Our target was protein KilB from Streptomyces, or possibly one domain of it. The site was a largely helical surface, with alanines and leucines along one stretch, a cluster of aromatic side chains farther on, and charged residues around both.

The target sequence was: MDWLAPVSAVIGGGIAVASGWTVERSRWKREDARQERDRRTALYADYLAAVLSAREQIWHASRWRELPRAERIALARNSLRDSQVYPMRDRILLVGSPRLGELSYEIVRRLTAYRDAVIEELDDSNAELHAAWDSINEARDALTVAMRTDLDSLRI

The starting design, a 69-residue minibinder, was: ESAFDEFLSRYFSKDVAAVLRKAAQPRSAGGAEELLELALAVFDRNDSYDGHDDRDGHHAHDAHDDHDR

Predicted complex (target, then binder):
Amino acid sequence: MDWLAPVSAVIGGGIAVASGWTVERSRWKREDARQERDRRTALYADYLAAVLSAREQIWHASRWRELPRAERIALARNSLRDSQVYPMRDRILLVGSPRLGELSYEIVRRLTAYRDAVIEELDDSNAELHAAWDSINEARDALTVAMRTDLDSLRI
Amino acid sequence: ESAFDEFLSRYFSKDVAAVLRKAAQPRSAGGAEELLELALAVFDRNDSYDGHDDRDGHHAHDAHDDHDR
């Protein structure tokens, strides 16, 4: 999956044909495992890029004093949707461990809190904004550890 | 030039724009792993809220004083 291409993500299930392929089944299992790891790597990479995009748009809204207030609010307000974090979060819940799902939801909650703090008022040197930023980074650290663990479990 | 490139230049640091450009490109073999590693590296470099606290350690490019407004 990427930002511009649709991806239908059914490995083996959408093209599996039940006919005498005992020999091909072992080759397909190995190819399916590699394709699954590649697909998860792409999903996780795209999600982290989306989180970076959202955080940066919110940060920019808080710092760009020359932009009119209404435009700063709109930039922050639209940041999460425009970065596509919600559908990717939901896909991670489907493919990953329960822990990955929890961490993917948590980082969106923390992005949302940061966005709301910026929209509410906001002085970019405010300790609340620094704490919200740090909170996102803590969630990202936990998420990235879980992602690496998941991908490592698929190697062989 | 394109609307995507203009959006990236307007709203994103150089490091984050590089991640987003790579995410938008057609994916070659190994490209997803490269993107993952790049995104993780950019997160690590951009932990500081201000991004310009220390030029020696990080080369954050948030300078905007050259704009005539």

Every structure here was computed, and every effect came from comparing how a prediction model rated the interfaces, so nothing was measured.

At the start, the binder's first helix leaned on the target's Trp64. Its second and third helices covered the stretch from Thr41 to Glu56, and its fourth reached the aromatic cluster around Trp59 and Trp133. Each mutant was built from the best design so far, the incumbent, and compared with it.

We began with Leu35 to Ile, in the binder's third helix, where the leucine rested on the target's Ala45. The result was a large predicted loss. The model could no longer place the binder with confidence, so there were no new contacts to interpret. Isoleucine branches close to the backbone, which may have suited neither the helix nor a close fit against alanine. The starting design stayed.

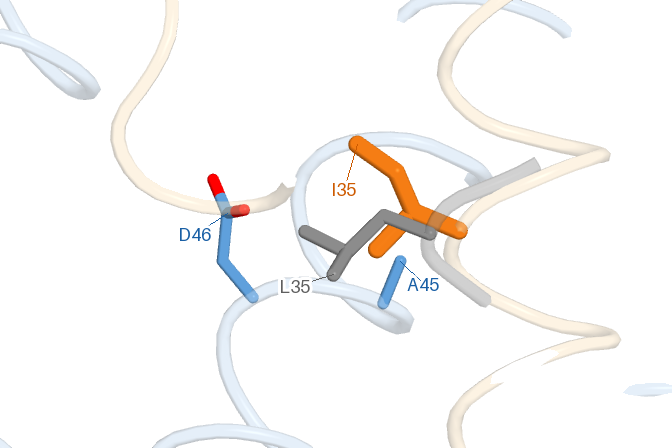
Leu35 to Ile near the target's Ala45 and Asp46, with the old side chain gray, the new one orange and target residues blue. The close-ups each come from a single predicted structure, whose polar contacts are dashed; the text counts only contacts that most of the models share.

Next came His52 to Leu, in the binder's fourth helix, where the histidine had no consistent contact with the target. This mutant outperformed the incumbent in silico. The leucine settled against the target's Trp59 and Trp133, probably because a nonpolar side chain covered those rings better than a polar one. Elsewhere, the binder's Tyr11 gained a backbone hydrogen bond with the target's His60, and the binder's Arg55 paired with the target's Glu56. This became the incumbent.

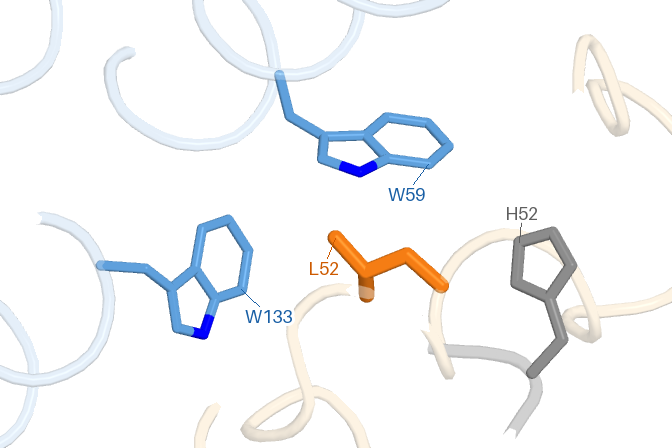
His52 to Leu beside the target's Trp59 and Trp133, with the old binder laid onto the new pose.

The binder's Asp44, in the third helix, formed a salt bridge with the target's Arg140. With Asp44 to Glu, predicted affinity was about the same. The longer acid only grazed Arg140, but the binder's Asp47 picked up salt bridges to that arginine and to the target's Arg55, which may have compensated. The change was not kept.

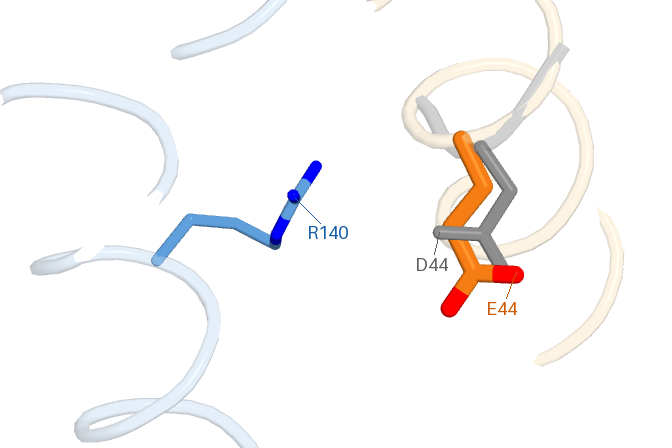
Asp44 to Glu near the target's Arg140.

Glu37 to Asp shortened another acid on that helix, one paired with the target's Arg148. The score could hardly separate this mutant from the incumbent, which stayed. The aspartate scarcely reached the arginine, suggesting that this bridge contributed little.

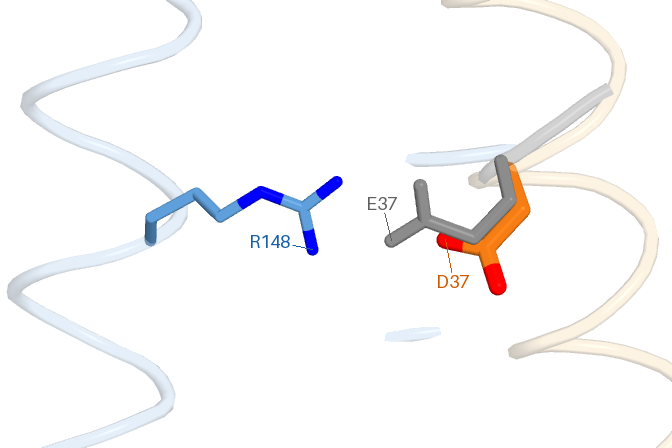
Glu37 to Asp near the target's Arg148.

Then came Phe43 to Trp, also in the third helix. The phenylalanine lay against the target's Val51, Leu52, Arg55 and Arg140. The change was predicted to stabilize the complex. Tryptophan kept those neighbors, reached Ile136 and hydrogen bonded to Asn137. The pocket apparently had room for a larger ring, and a polar partner for the indole NH. The binder's Leu40 also came to rest on Arg140, while its Arg10 and Asp50 formed salt bridges with the target's Glu71 and Arg63, respectively. The new incumbent carried both Leu52 and Trp43.

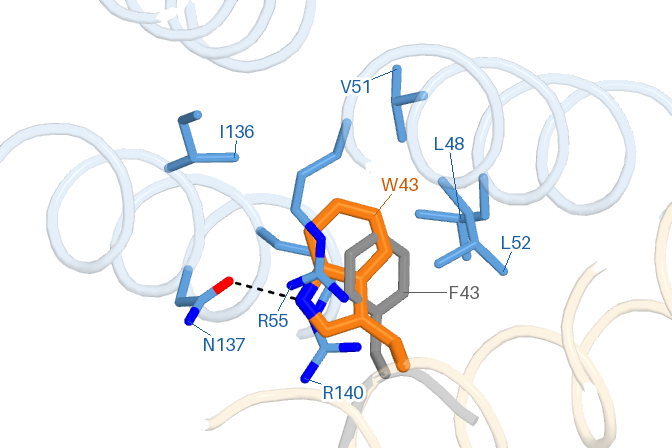
Phe43 to Trp among the target's Val51, Leu52, Arg55, Ile136, Asn137 and Arg140.

Tyr49 to Pro took us back to the binder's fourth helix. The tyrosine nestled among the target's Trp59, Tyr114, His130 and Trp133, with hydrogen bonds to Ser62 and Tyr114 and a backbone hydrogen bond with Trp59. Predicted affinity decreased, and the mutant was set aside. Proline kept the backbone bond and still touched His130 and Trp133, but gave up the other interactions, and the Arg10 bridge to the target's Glu71 disappeared too. A small ring without a hydroxyl probably could not fill this pocket.

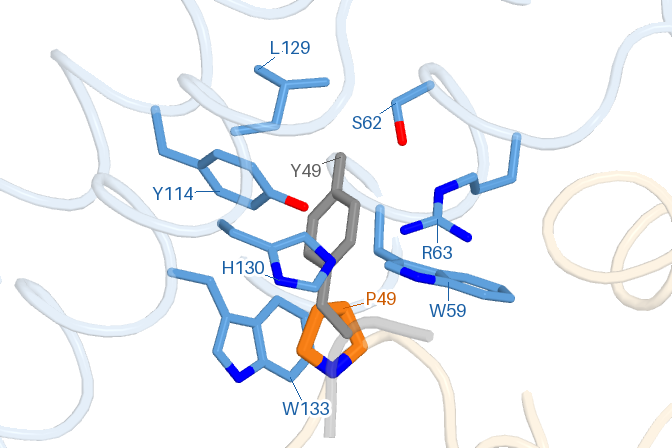
Tyr49 to Pro among the target's Trp59, Ser62, Tyr114, His130 and Trp133.

Arg69 to Lys altered the binder's C-terminal residue, which had no lasting hold on the target. The mutant performed much like the incumbent in silico and was not adopted. Lysine found no partner either. Distant contacts shuffled: the binder's Glu33 and His59 met the target's Arg37 and Arg63, respectively, while Tyr49 lost its hydrogen bonds with Trp59 and Ser62, and Asp50 its bridge to Arg63. It seemed those bonds could lapse at little net cost.

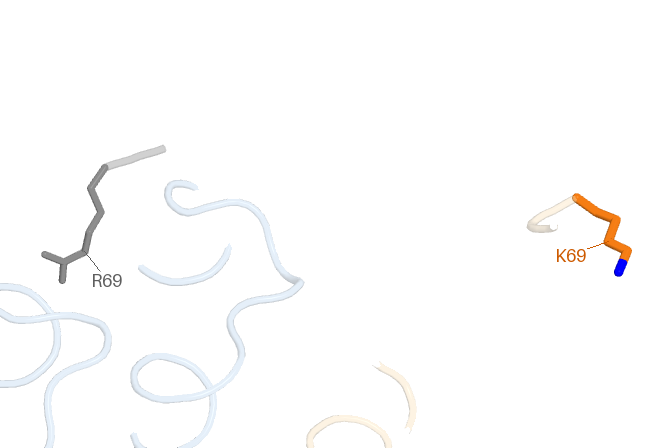
Arg69 to Lys, with the old binder laid onto the new pose and no target residue close enough to draw.

In the binder's second helix, Ala18 to Glu put a charge on a position outside the interface. There was no clear predicted gain or loss. The glutamate also stayed clear of the target, presumably facing solvent, and the incumbent remained.

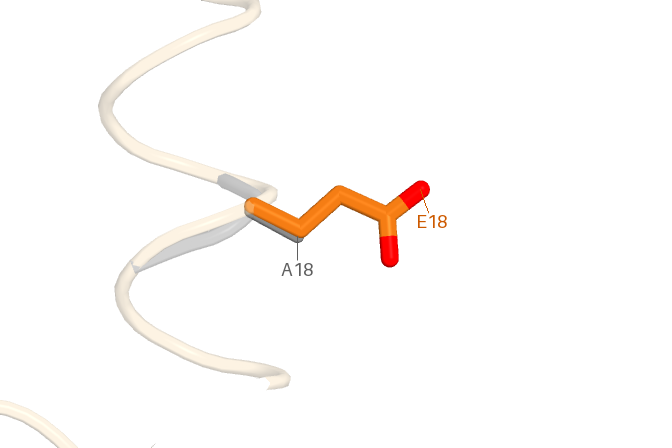
Ala18 to Glu, with no target residue close enough to draw.

Asp65 to His fell in the binder's tail, where the aspartate made no regular target contact. By the score it was a tie, so the incumbent stood. Histidine made no such contact either, and the negative charge seemed dispensable.

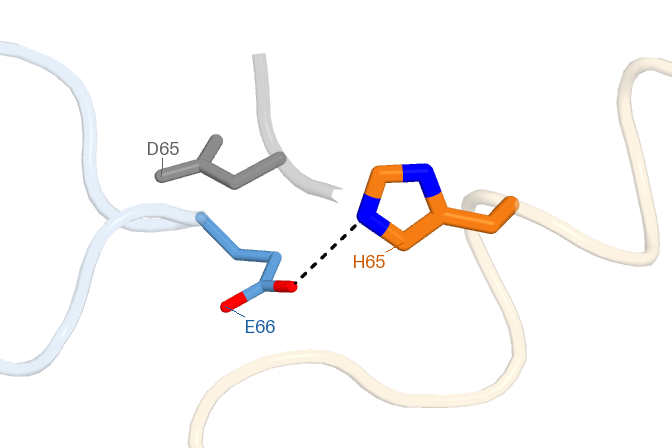
Asp65 to His near the target's Glu66, with the old binder laid onto the new pose.

Glu37 to Asp then came up again, now alongside Trp43, with the glutamate still bridging to the target's Arg148. Predicted affinity held level, and the change was not kept. As before, the shorter acid only brushed the arginine.

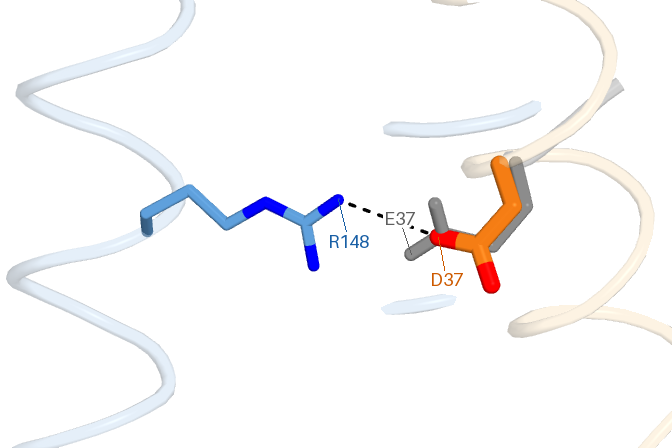
Glu37 to Asp in the Trp43 design, near the target's Arg148.

Arg27 to Trp sat in the loop between the binder's second and third helices, where the arginine paired with the target's Asp46. This change was predicted to destabilize the complex and was discarded. Tryptophan made only glancing contact with Ala42, so a salt bridge was likely traded for almost no packing. The same Tyr49 and Asp50 bonds lapsed as with Arg69 to Lys, where the score had held, which pointed to the local loss as the cause.

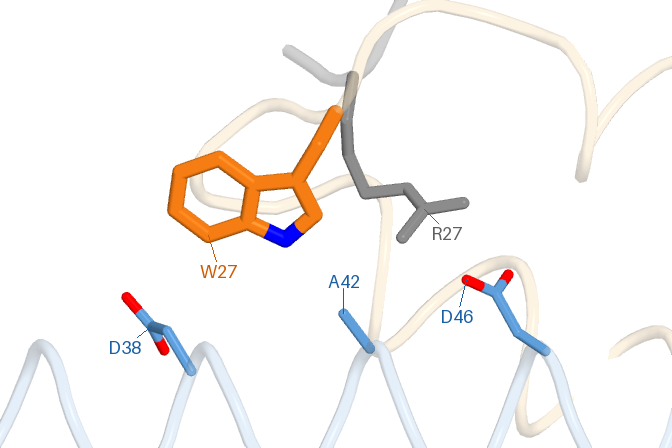
Arg27 to Trp near the target's Asp38, Ala42 and Asp46.

Asp65 to Glu revisited the tail aspartate that had no steady partner. The mutant was neither superior nor inferior by the score, and we kept the incumbent. Like histidine, glutamate failed to engage the target, so this position appeared indifferent.

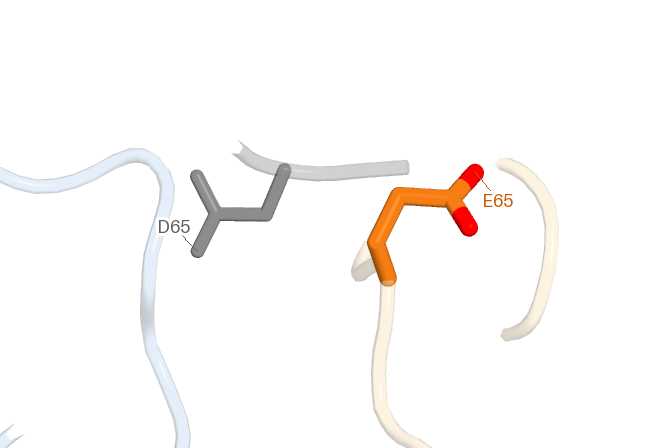
Asp65 to Glu, with the old binder laid onto the new pose and no target residue close enough to draw.

Nearby, Asp62 to Asn neutralized a binder acid that sat close to the like charge of the target's Glu66. Predicted affinity hardly moved, and the incumbent stayed. The asparagine had no consistent target contact. Any repulsion had probably been weak, as might be expected in a tail exposed to water.

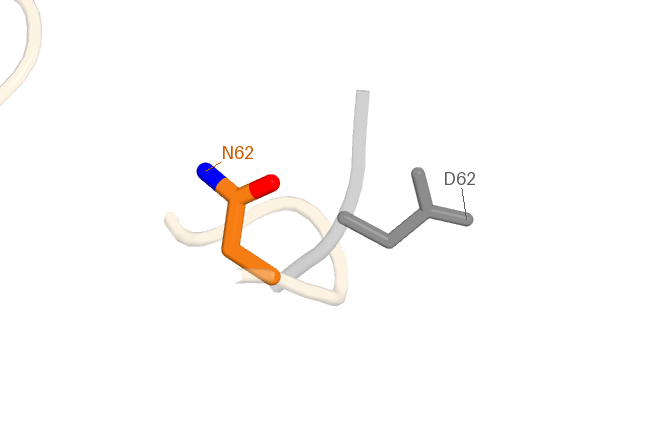
Asp62 to Asn, with no target residue close enough to draw.

Tyr49 to His put a smaller, more polar aromatic ring in place of the tyrosine held among the target's Trp59, Tyr114, His130 and Trp133. It underperformed in silico and was dropped. Histidine kept no stable contact, and the binder shifted. Its Arg10 and Tyr11 gained contacts with the target's His60, and its Leu52 with His130, but its Ser13 lost hydrogen bonds to Glu56, and its Val42 left the target's Leu52. Taken with proline, this suggested that the pocket needed tyrosine's size and reach.

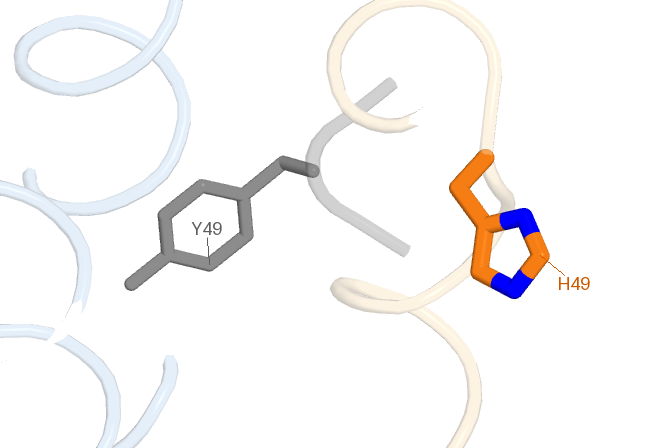
Tyr49 to His, with the old binder laid onto the new pose and no target residue close enough to draw.

In the binder's first helix came Tyr11 to Leu. The tyrosine lay on the target's Trp64 and Leu75, hydrogen bonded to Glu71, and made a backbone hydrogen bond with His60. The outcome was a predicted loss, leaving the incumbent in place. Leucine kept the backbone bond and both packing partners, and added Gln57, but could not bond to Glu71. The neighboring Arg10 lost its bridge to that glutamate as well, and Tyr49 and Asp50 again shed bonds. Nonpolar packing alone apparently could not replace an aromatic ring with a hydroxyl.

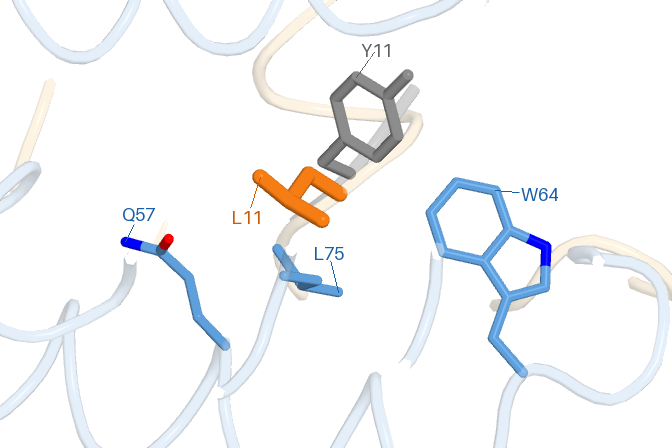
Tyr11 to Leu beside the target's Gln57, Trp64 and Leu75.

Glu37 to Arg reversed the charge of the binder residue paired with the target's Arg148. In silico, it came out roughly even and was not retained. The new arginine did not engage the target, while the Tyr49 backbone bond and the Asp50 bridge dropped out. Together with the aspartate mutants, this suggested that the Arg148 bridge was optional.

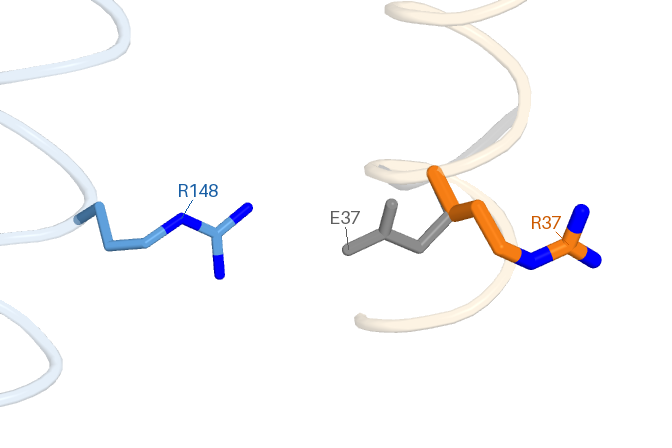
Glu37 to Arg near the target's Arg148.

Ala63 to Asp added an acid to the binder's tail, at an alanine with no persistent target contact. The predicted stability of the complex was essentially unchanged, and the incumbent held. The aspartate found no partner, and the binder's Asp50 lost its bridge to the target's Arg63, again without apparent cost.

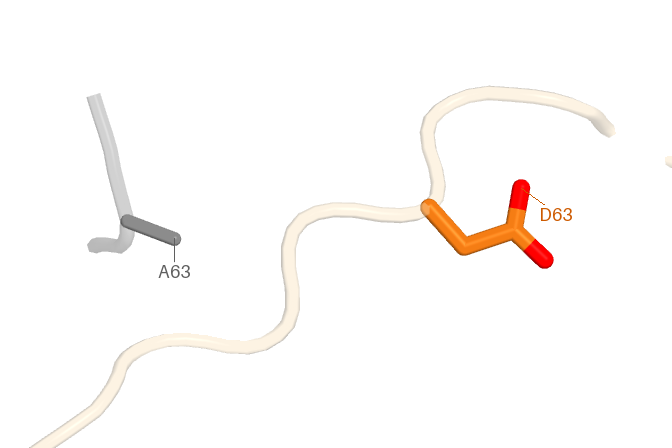
Ala63 to Asp, with no target residue close enough to draw.

The best design overall therefore carried His52 to Leu and Phe43 to Trp. It was superior to the start by the score, and its interface was predicted with confidence.

Its sequence was: ESAFDEFLSRYFSKDVAAVLRKAAQPRSAGGAEELLELALAVWDRNDSYDGLDDRDGHHAHDAHDDHDR

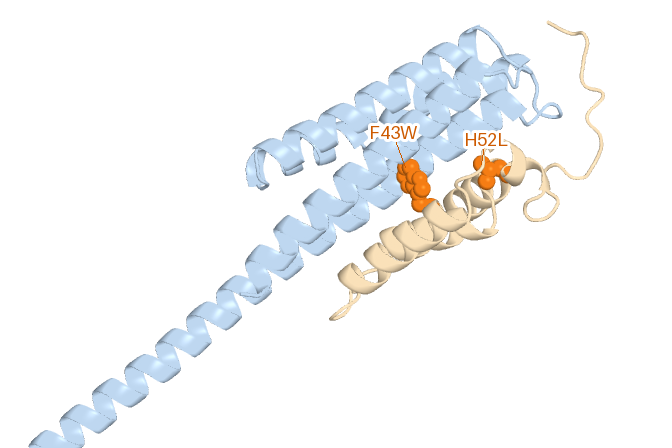
The final complex, with the target pale blue, the binder pale orange and the side chains that differ from the start as orange spheres.

So what did this target want from a binder? Above all, the predictions favored well-fitted nonpolar and aromatic side chains. They favored leucine at binder position 35 against Ala45, and at position 52 against Trp59 and Trp133. At position 43 they preferred tryptophan, reaching Ile136 and Asn137. They also favored tyrosines that both packed and hydrogen bonded, at position 49 in the aromatic cluster and at position 11 between Trp64 and Glu71. The binder's Phe12, Val16, Val19, Leu20, Leu36 and Leu40 supplied further packing, but were never varied.

Among the charged positions tested, only the binder's Arg27, opposite Asp46, showed a predicted cost when replaced. The changes at binder positions 18, 37 and 44, and in the tail, made little difference. What the predictions warned against was isoleucine at position 35, smaller side chains in place of either tyrosine, and trading the Arg27 salt bridge for a bulky ring with little to rest on.